# Tuning an antibody Fv against an SCP2 domain-containing protein

The target is an SCP2 domain-containing protein from Chloroflexota.

Target sequence (its residues carry no prefix): MADIVPYLERIRAHFELPETREAFRGFARTIQFIITDLRRNFVLSIAQDGSATLTEETLPQPDITFTTSSDTLAGILDGTVNPQLALITRKLKVSGKMEDLAKLQKLF

Starting Fv (heavy chain H:, light chain L:, each numbered sequentially): VH: EVTLKESGPALVKPTQTLTLTCTFSGFELNTIFFMLGWIRQPPGKALEWLANIFYNDLKLYNPSLKNRLTISKDTSKNQVVLTMTNMDPVDTATYYCARLTNDGYDVWGQGTMVTVSS VL: DIQMTQSPSSLSASVGDRVTITCLASEDIDDSLAWYQQKPGKAPKLLIYAADKLESGVPSRFSGSGSGTDYTLTISSLQPEDFATYYCQQLRGIPWTFGGGTKVEIK

The predicted pose of the binder on its target:
Amino acid sequence: MADIVPYLERIRAHFELPETREAFRGFARTIQFIITDLRRNFVLSIAQDGSATLTEETLPQPDITFTTSSDTLAGILDGTVNPQLALITRKLKVSGKMEDLAKLQKLF
Amino acid sequence: EVTLKESGPALVKPTQTLTLTCTFSGFELNTIFFMLGWIRQPPGKALEWLANIFYNDLKLYNPSLKNRLTISKDTSKNQVVLTMTNMDPVDTATYYCARLTNDGYDVWGQGTMVTVSS
Amino acid sequence: DIQMTQSPSSLSASVGDRVTITCLASEDIDDSLAWYQQKPGKAPKLLIYAADKLESGVPSRFSGSGSGTDYTLTISSLQPEDFATYYCQQLRGIPWTFGGGTKVEIK
């Protein structure tokens, strides 16, 4: 599973839905994805109006960070990897404020 | 303020079943990013992990004790319950409820001492 | 099971001393390690999570370091309130095991 960009774009595209945009209105946050096997970092930037943009970059102080492999992330988004088990086995690592993480849960 | 408080009997006879309740406040158990669990400590000894539970009822047990442990929750009462069967004097310990997040148990209850003696 | 070997089991130190405590994991735990402080009659208190990240409200004289199987807790200048027992815990694989503890006593 080498190409993670389509999977990250699926997350970004979810923010084009009216219900998603309304749910995230006022939630201006940066979410960094550290893709360990590809050595590539991506940032999903959620704006105040609930829209989102995806860039390939590294931020020094993102609000939220997910660290994982391309295969684990693709598997979570395809429903073939259980995200709770990925957290337990440390195949997915996360950092950020608990209230922010709770809001992001529906992206999994 | 996040708090956890253990409740249950201080004394249990050998072979009896222990039931401990953890009542929590100041947060909701509603995400995959944290869990509630139980850890025990025999007097003067190291800590031993027992069990954890997620908001959606996924449960983790210490394999050496799995046949004796049941963890459950009632989120309407903000409670997590541990049941441990066939108690033995070696199970005498302080039992802690604790919250796991960010690779650490960041909030602990004060603990409840359980003595197993005839 | 992943065994955590903590050393030393006890040490005596004076206020102002630099103290180091080590934990050796029986296999690579990928920085999934916490350090706790416990005073007599009290619950453990989280100091360090994810090997090197300082928990909120914990003094900066505490630091964690290491990787792989070898991890260290350092107290840069020991204070009177730091006399306690310290435990590491791995969170890499269930059962999530603790080290045997290090008792830090006043000299």

Every structure and binding outcome here comes from computation rather than experiment.

## Trial 1: H:T101F

Is binding to the target worse or better with H:T101F?

Result: Better, by prediction. In CDR-H3, H:Thr101 rests against Met98 on a target helix. Phenylalanine keeps that contact and also reaches Leu101, while H:Arg99 joins in against Met98. The larger ring probably covers this hydrophobic patch more fully. The variant becomes the baseline, the design on which the next change is made.

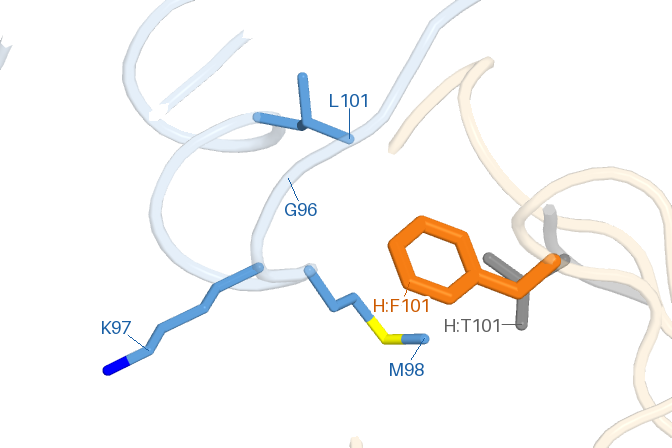
H:T101F beside Met98 and Leu101, with the old side chain gray, the new one orange and target residues blue. In every panel, a dashed line is a polar contact in that particular model; the text follows the consensus of the predictions, so the two can differ.

## Trial 2: H:D103Y

Would H:D103Y make the binder better?

Result: Probably not; predicted binding is far worse. H:Asp103 in CDR-H3 forms a salt bridge with Arg90 on a target loop. Tyrosine is bulky and cannot supply the negative charge. The variant has no reliably modelled pose, so blaming the missing bridge is an inference. Aspartate stays.

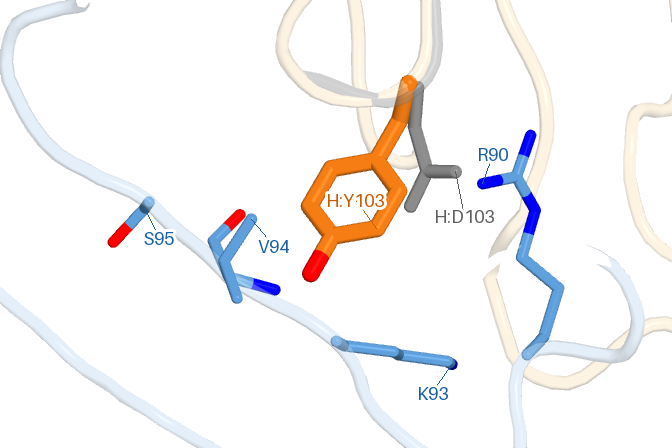
H:D103Y laid onto the earlier design's pose, near Arg90, Lys93, Val94 and Ser95.

## Trial 3: H:Y55R

Does H:Y55R leave binding better or worse than the baseline?

Result: Far worse, as modelled. H:Tyr55 in CDR-H2 hydrogen-bonds to Gln105, whereas arginine makes a backbone hydrogen bond with Gln84. H:Ile32 also gains a backbone bond to Gln84, but H:Asn56 loses its bond there, H:Thr31 leaves Ala102 and H:Phe33 leaves Phe66. Trading the ring for a flexible, charged chain seems to unsettle both CDR-H1 and CDR-H2. The change is dropped.

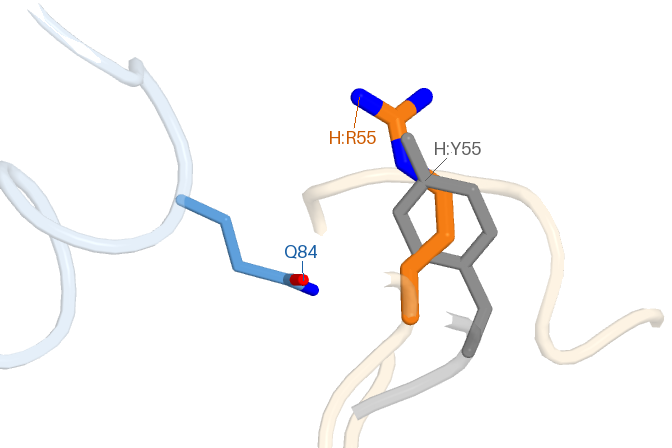
H:Y55R near Gln84, with the old binder laid onto the new pose.

## Trial 4: H:D103Q

Is the interaction likely to be reinforced by H:D103Q?

Result: No, it is predicted to be badly undermined. Glutamine is polar but neutral, and again no trustworthy pose emerges. Two quite different uncharged replacements fare alike, which suggests that the charge facing Arg90 is what matters. The baseline keeps H:Asp103.

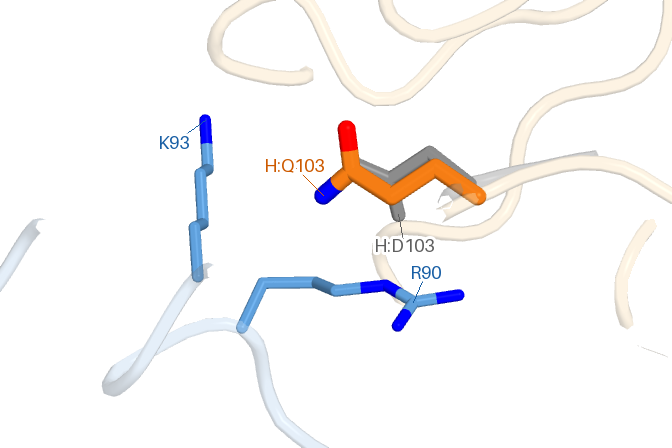
H:D103Q laid onto the earlier design's pose, near Arg90 and Lys93.

## Trial 5: L:S32D

Is the L:S32D variant an improvement or a regression over the baseline?

Result: An improvement in computed binding. L:Ser32 in CDR-L1 only grazes Arg90 and Lys93, while aspartate forms salt bridges with both. H:Leu58 also gains contact with Ile88. There are costs: L:Arg92 loses its hydrogen bond to the Thr89 backbone and sits near the similarly charged Lys93, and H:Tyr55 loses its bond to Gln105. The new charge pairing apparently outweighs these, and the change is carried forward.

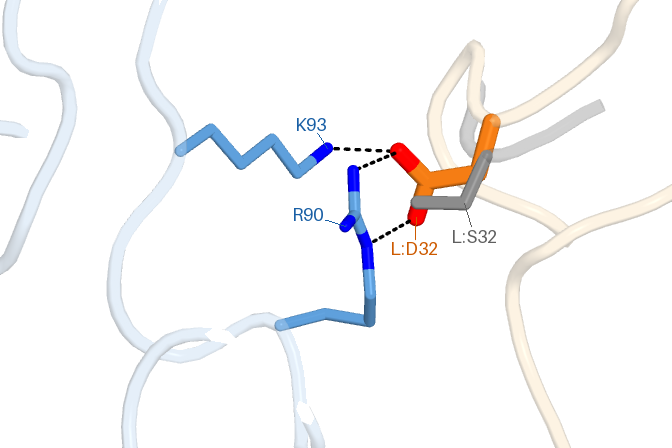
L:S32D with Arg90 and Lys93.

## Trial 6: H:T31Y

Is H:T31Y likely to strengthen binding?

Result: No, it is expected to weaken it greatly. At this CDR-H1 position, both threonine and tyrosine lie against Ala102 and Gln105. The differences arise next door, where H:Ile32 trades packing against Leu87 for Gln105, and H:Phe33 loses Gln105. The bulky ring may push the loop out of place. Threonine stays.

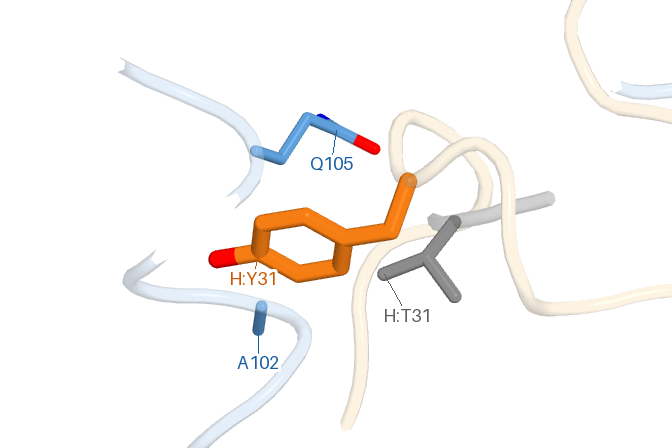
H:T31Y with Ala102 and Gln105.

## Trial 7: H:R99I

Is binding worse or better with H:R99I?

Result: Worse, by prediction. Arginine and isoleucine both touch Met98 from the base of CDR-H3. H:Phe27 gains contact with Met98 and H:Asn30 a backbone bond to Gln105, but H:Ile32 parts from Leu87 and H:Leu58 from Gln84. These mixed shifts do not clearly explain the decline. Arginine is retained.

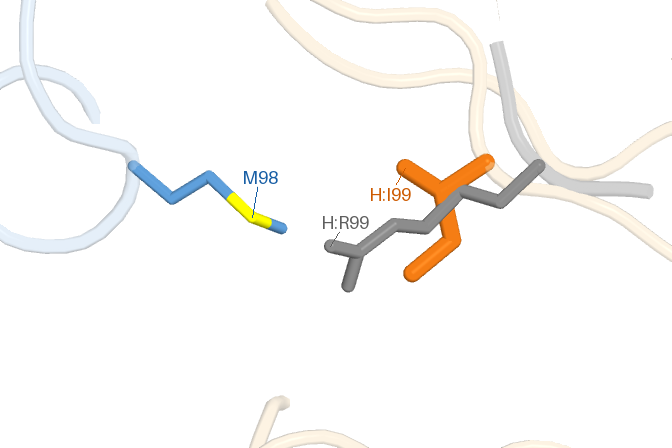
H:R99I beside Met98.

## Trial 8: H:T31Q

Would H:T31Q make the binder better?

Result: Probably not; modelled binding looks about unchanged. Glutamine keeps the Ala102 contact and, in place of touching Gln105, hydrogen-bonds to the Met98 backbone. H:Phe101 loses a contact with Lys97. A flexible chain seems to fit where the rigid tyrosine ring does not, but with no clear gain the baseline stands.

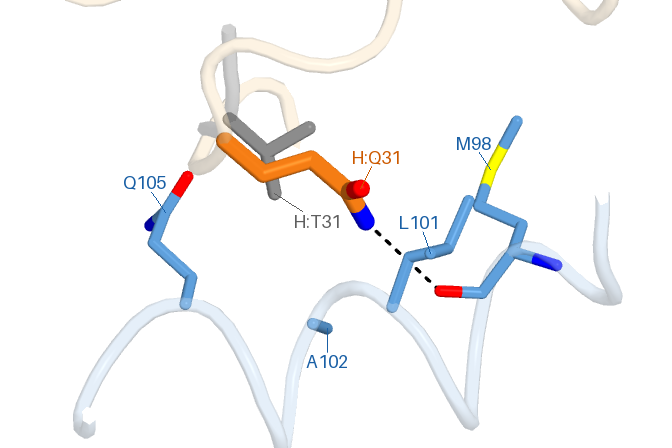
H:T31Q with Met98, Leu101, Ala102 and Gln105.

## Trial 9: H:Y55L

Does H:Y55L leave binding better or worse than the baseline?

Result: Worse, as computed. In this baseline H:Tyr55 only brushes Gln105, and leucine only brushes Gln84. H:Asn30 and H:Ile32 gain backbone hydrogen bonds, but Gln84 loses its bond with H:Asn56 and its packing with H:Leu58. Arginine here also costs the H:Asn56 bond, so tyrosine may help position its neighbours. It stays.

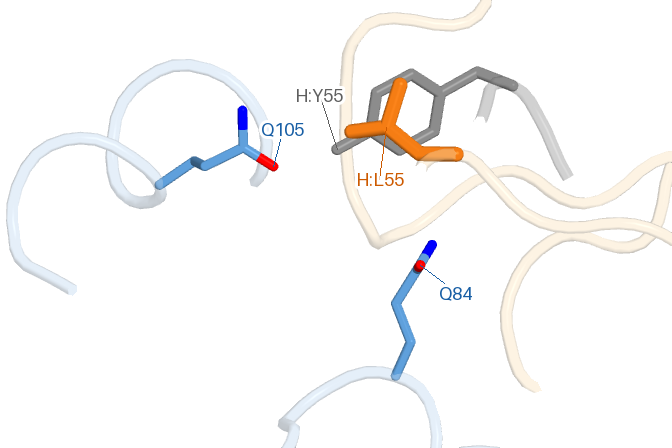
H:Y55L with Gln84 and Gln105.

## Trial 10: H:L60P

Is the interaction likely to be reinforced by H:L60P?

Result: No, it is predicted to remain much as it is. Proline takes over this CDR-H2 leucine's contact with Ile88, which L:Ile94 now touches too. H:Asn30 gains a backbone bond to Gln105, while H:Phe101 loses Lys97. Either nonpolar side chain appears adequate, and the baseline keeps leucine.

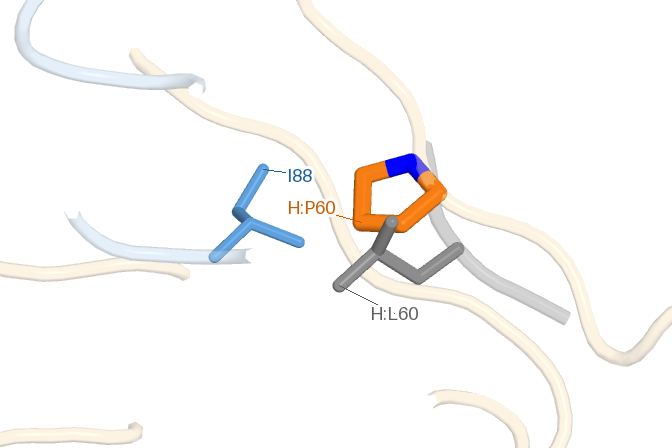
H:L60P beside Ile88.

## Trial 11: H:N102L

Is the H:N102L variant an improvement or a regression?

Result: A predicted improvement. H:Asn102 in CDR-H3 hydrogen-bonds to the Gly96 backbone. Leucine gives that up and settles against Val94 on a target strand. Covering this nonpolar side chain seems worth more than the bond, even though H:Phe33 loses Gln105, H:Leu58 loses Ile88 and H:Phe101 loses Lys97. The change joins the baseline.

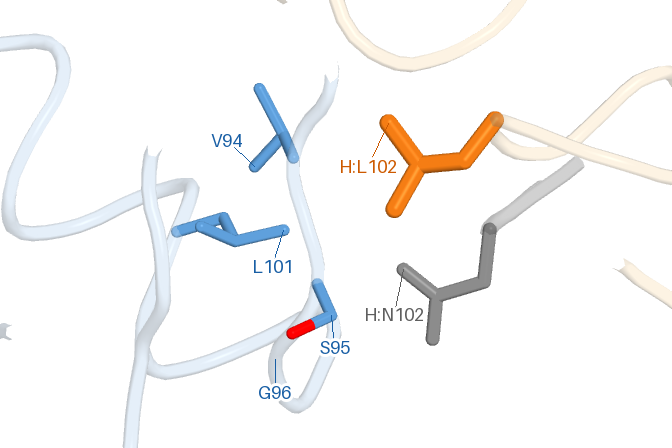
H:N102L with Val94, Ser95, Gly96 and Leu101.

## Trial 12: H:F34I/L:L91F

Is H:F34I/L:L91F likely to strengthen binding?

Result: Yes, according to the prediction. In CDR-H1, H:Ile34 meets Met98 as phenylalanine does. In CDR-L3, L:Phe91 makes only glancing contact with Arg90, like the leucine it replaces. The visible gain is that H:Leu102 now reaches Leu101, perhaps reflecting a closer hydrophobic fit. Neither change is tested alone, so neither can take the credit. Both are carried forward.

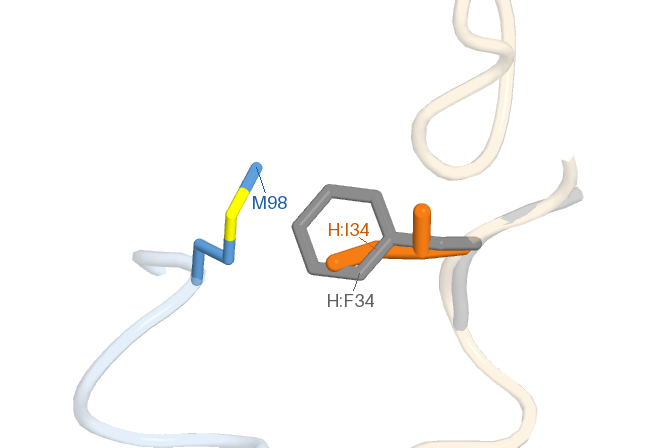
H:F34I beside Met98.

## Trial 13: H:L60A

Is binding worse or better with H:L60A?

Result: Neither; computed binding is about the same. Alanine scarcely reaches Ile88, but L:Ile94 makes contact there, as it does with proline, and may compensate. H:Leu58 picks up Leu85, while H:Phe33 loses Leu87 and L:Arg92 loses Arg90. The position looks tolerant, and the baseline is unchanged.

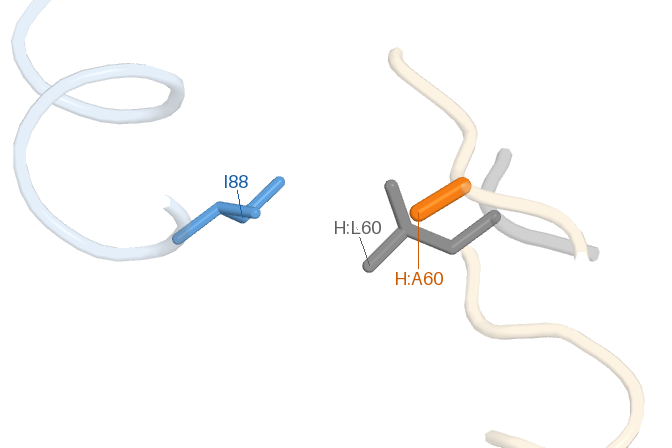
H:L60A beside Ile88.

## Trial 14: H:L58V

Would H:L58V make the binder better?

Result: Probably not; it is predicted to perform on par. In CDR-H2, valine leans on Gln84 just as leucine does, and no other contact shifts. The shorter side chain seems sufficient but offers no advantage, so leucine remains.

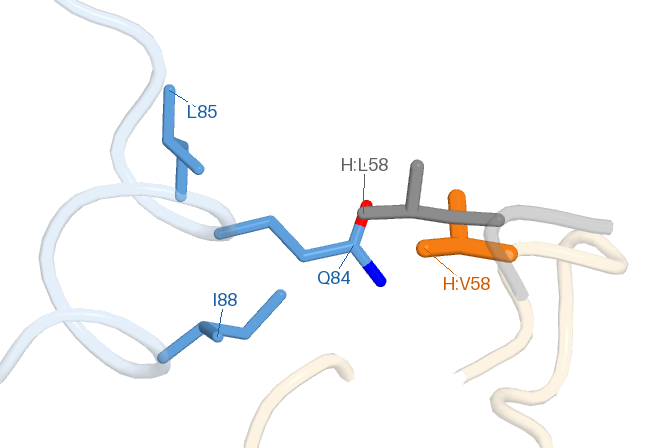
H:L58V with Gln84, Leu85 and Ile88.

## Trial 15: H:I32L/L:D32E

Does H:I32L/L:D32E leave binding better or worse than the baseline?

Result: Worse, as modelled. H:Leu32 preserves isoleucine's contacts with Pro83, Gln84, Leu87 and Gln105, and L:Glu32 preserves the salt bridges to Arg90 and Lys93. Elsewhere, L:Phe91 gains a backbone bond to Arg90, but H:Leu102 leaves Leu101 and L:Arg92 leaves Arg90. Altered branching or length may disturb the fit, though the two effects cannot be separated. Neither change is kept.

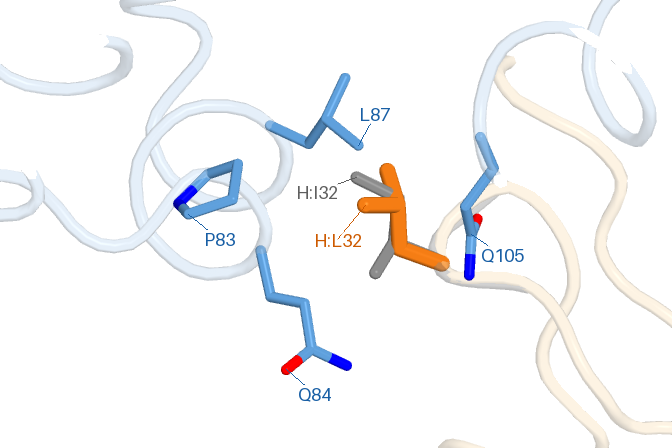
H:I32L with Pro83, Gln84, Leu87 and Gln105.

## What this target wants

The best design is the trial 12 variant, carrying H:F34I/H:T101F/H:N102L/L:S32D/L:L91F. It is predicted to bind far better than the start, with a confidently modelled interface.

Final sequence: VH: EVTLKESGPALVKPTQTLTLTCTFSGFELNTIFIMLGWIRQPPGKALEWLANIFYNDLKLYNPSLKNRLTISKDTSKNQVVLTMTNMDPVDTATYYCARLFLDGYDVWGQGTMVTVSS VL: DIQMTQSPSSLSASVGDRVTITCLASEDIDDDLAWYQQKPGKAPKLLIYAADKLESGVPSRFSGSGSGTDYTLTISSLQPEDFATYYCQQFRGIPWTFGGGTKVEIK

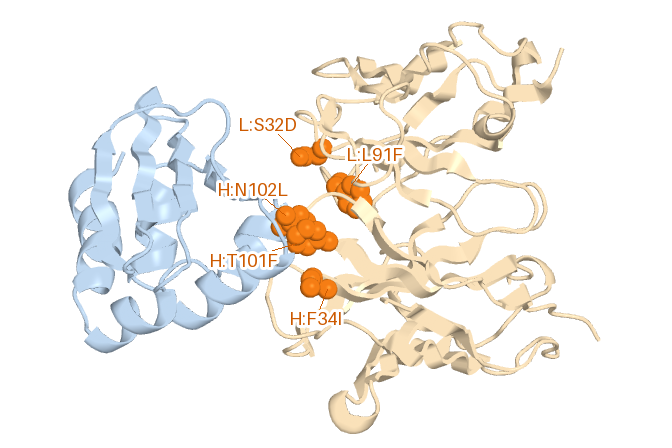
The whole final complex, with the target pale blue, the binder pale orange and side chains that differ from the start as orange spheres.

The predictions favor hydrophobic side chains against Val94, Met98 and Leu101, notably H:Phe101 and H:Leu102, alongside H:Phe33 and H:Ile34. They also favor negative charge opposite Arg90 and Lys93: H:Asp103 pairs with the first, L:Asp30 with the second and L:Asp32 with both.

Along the helical surface around Gln84, Leu87, Ile88 and Gln105, the preferred design combines packing by H:Ile32 and H:Phe54 with hydrogen bonds from H:Tyr55 and H:Asn56. H:Leu58 and H:Leu60 each tolerate a smaller nonpolar replacement, and H:Thr31 tolerates glutamine.

The predictions argue most strongly against neutralizing H:Asp103, putting tyrosine in place of H:Thr31 or putting arginine in place of H:Tyr55. They also disfavor H:Y55L, H:R99I and the paired H:I32L/L:D32E, so keeping a residue's own contacts is not enough to preserve predicted binding.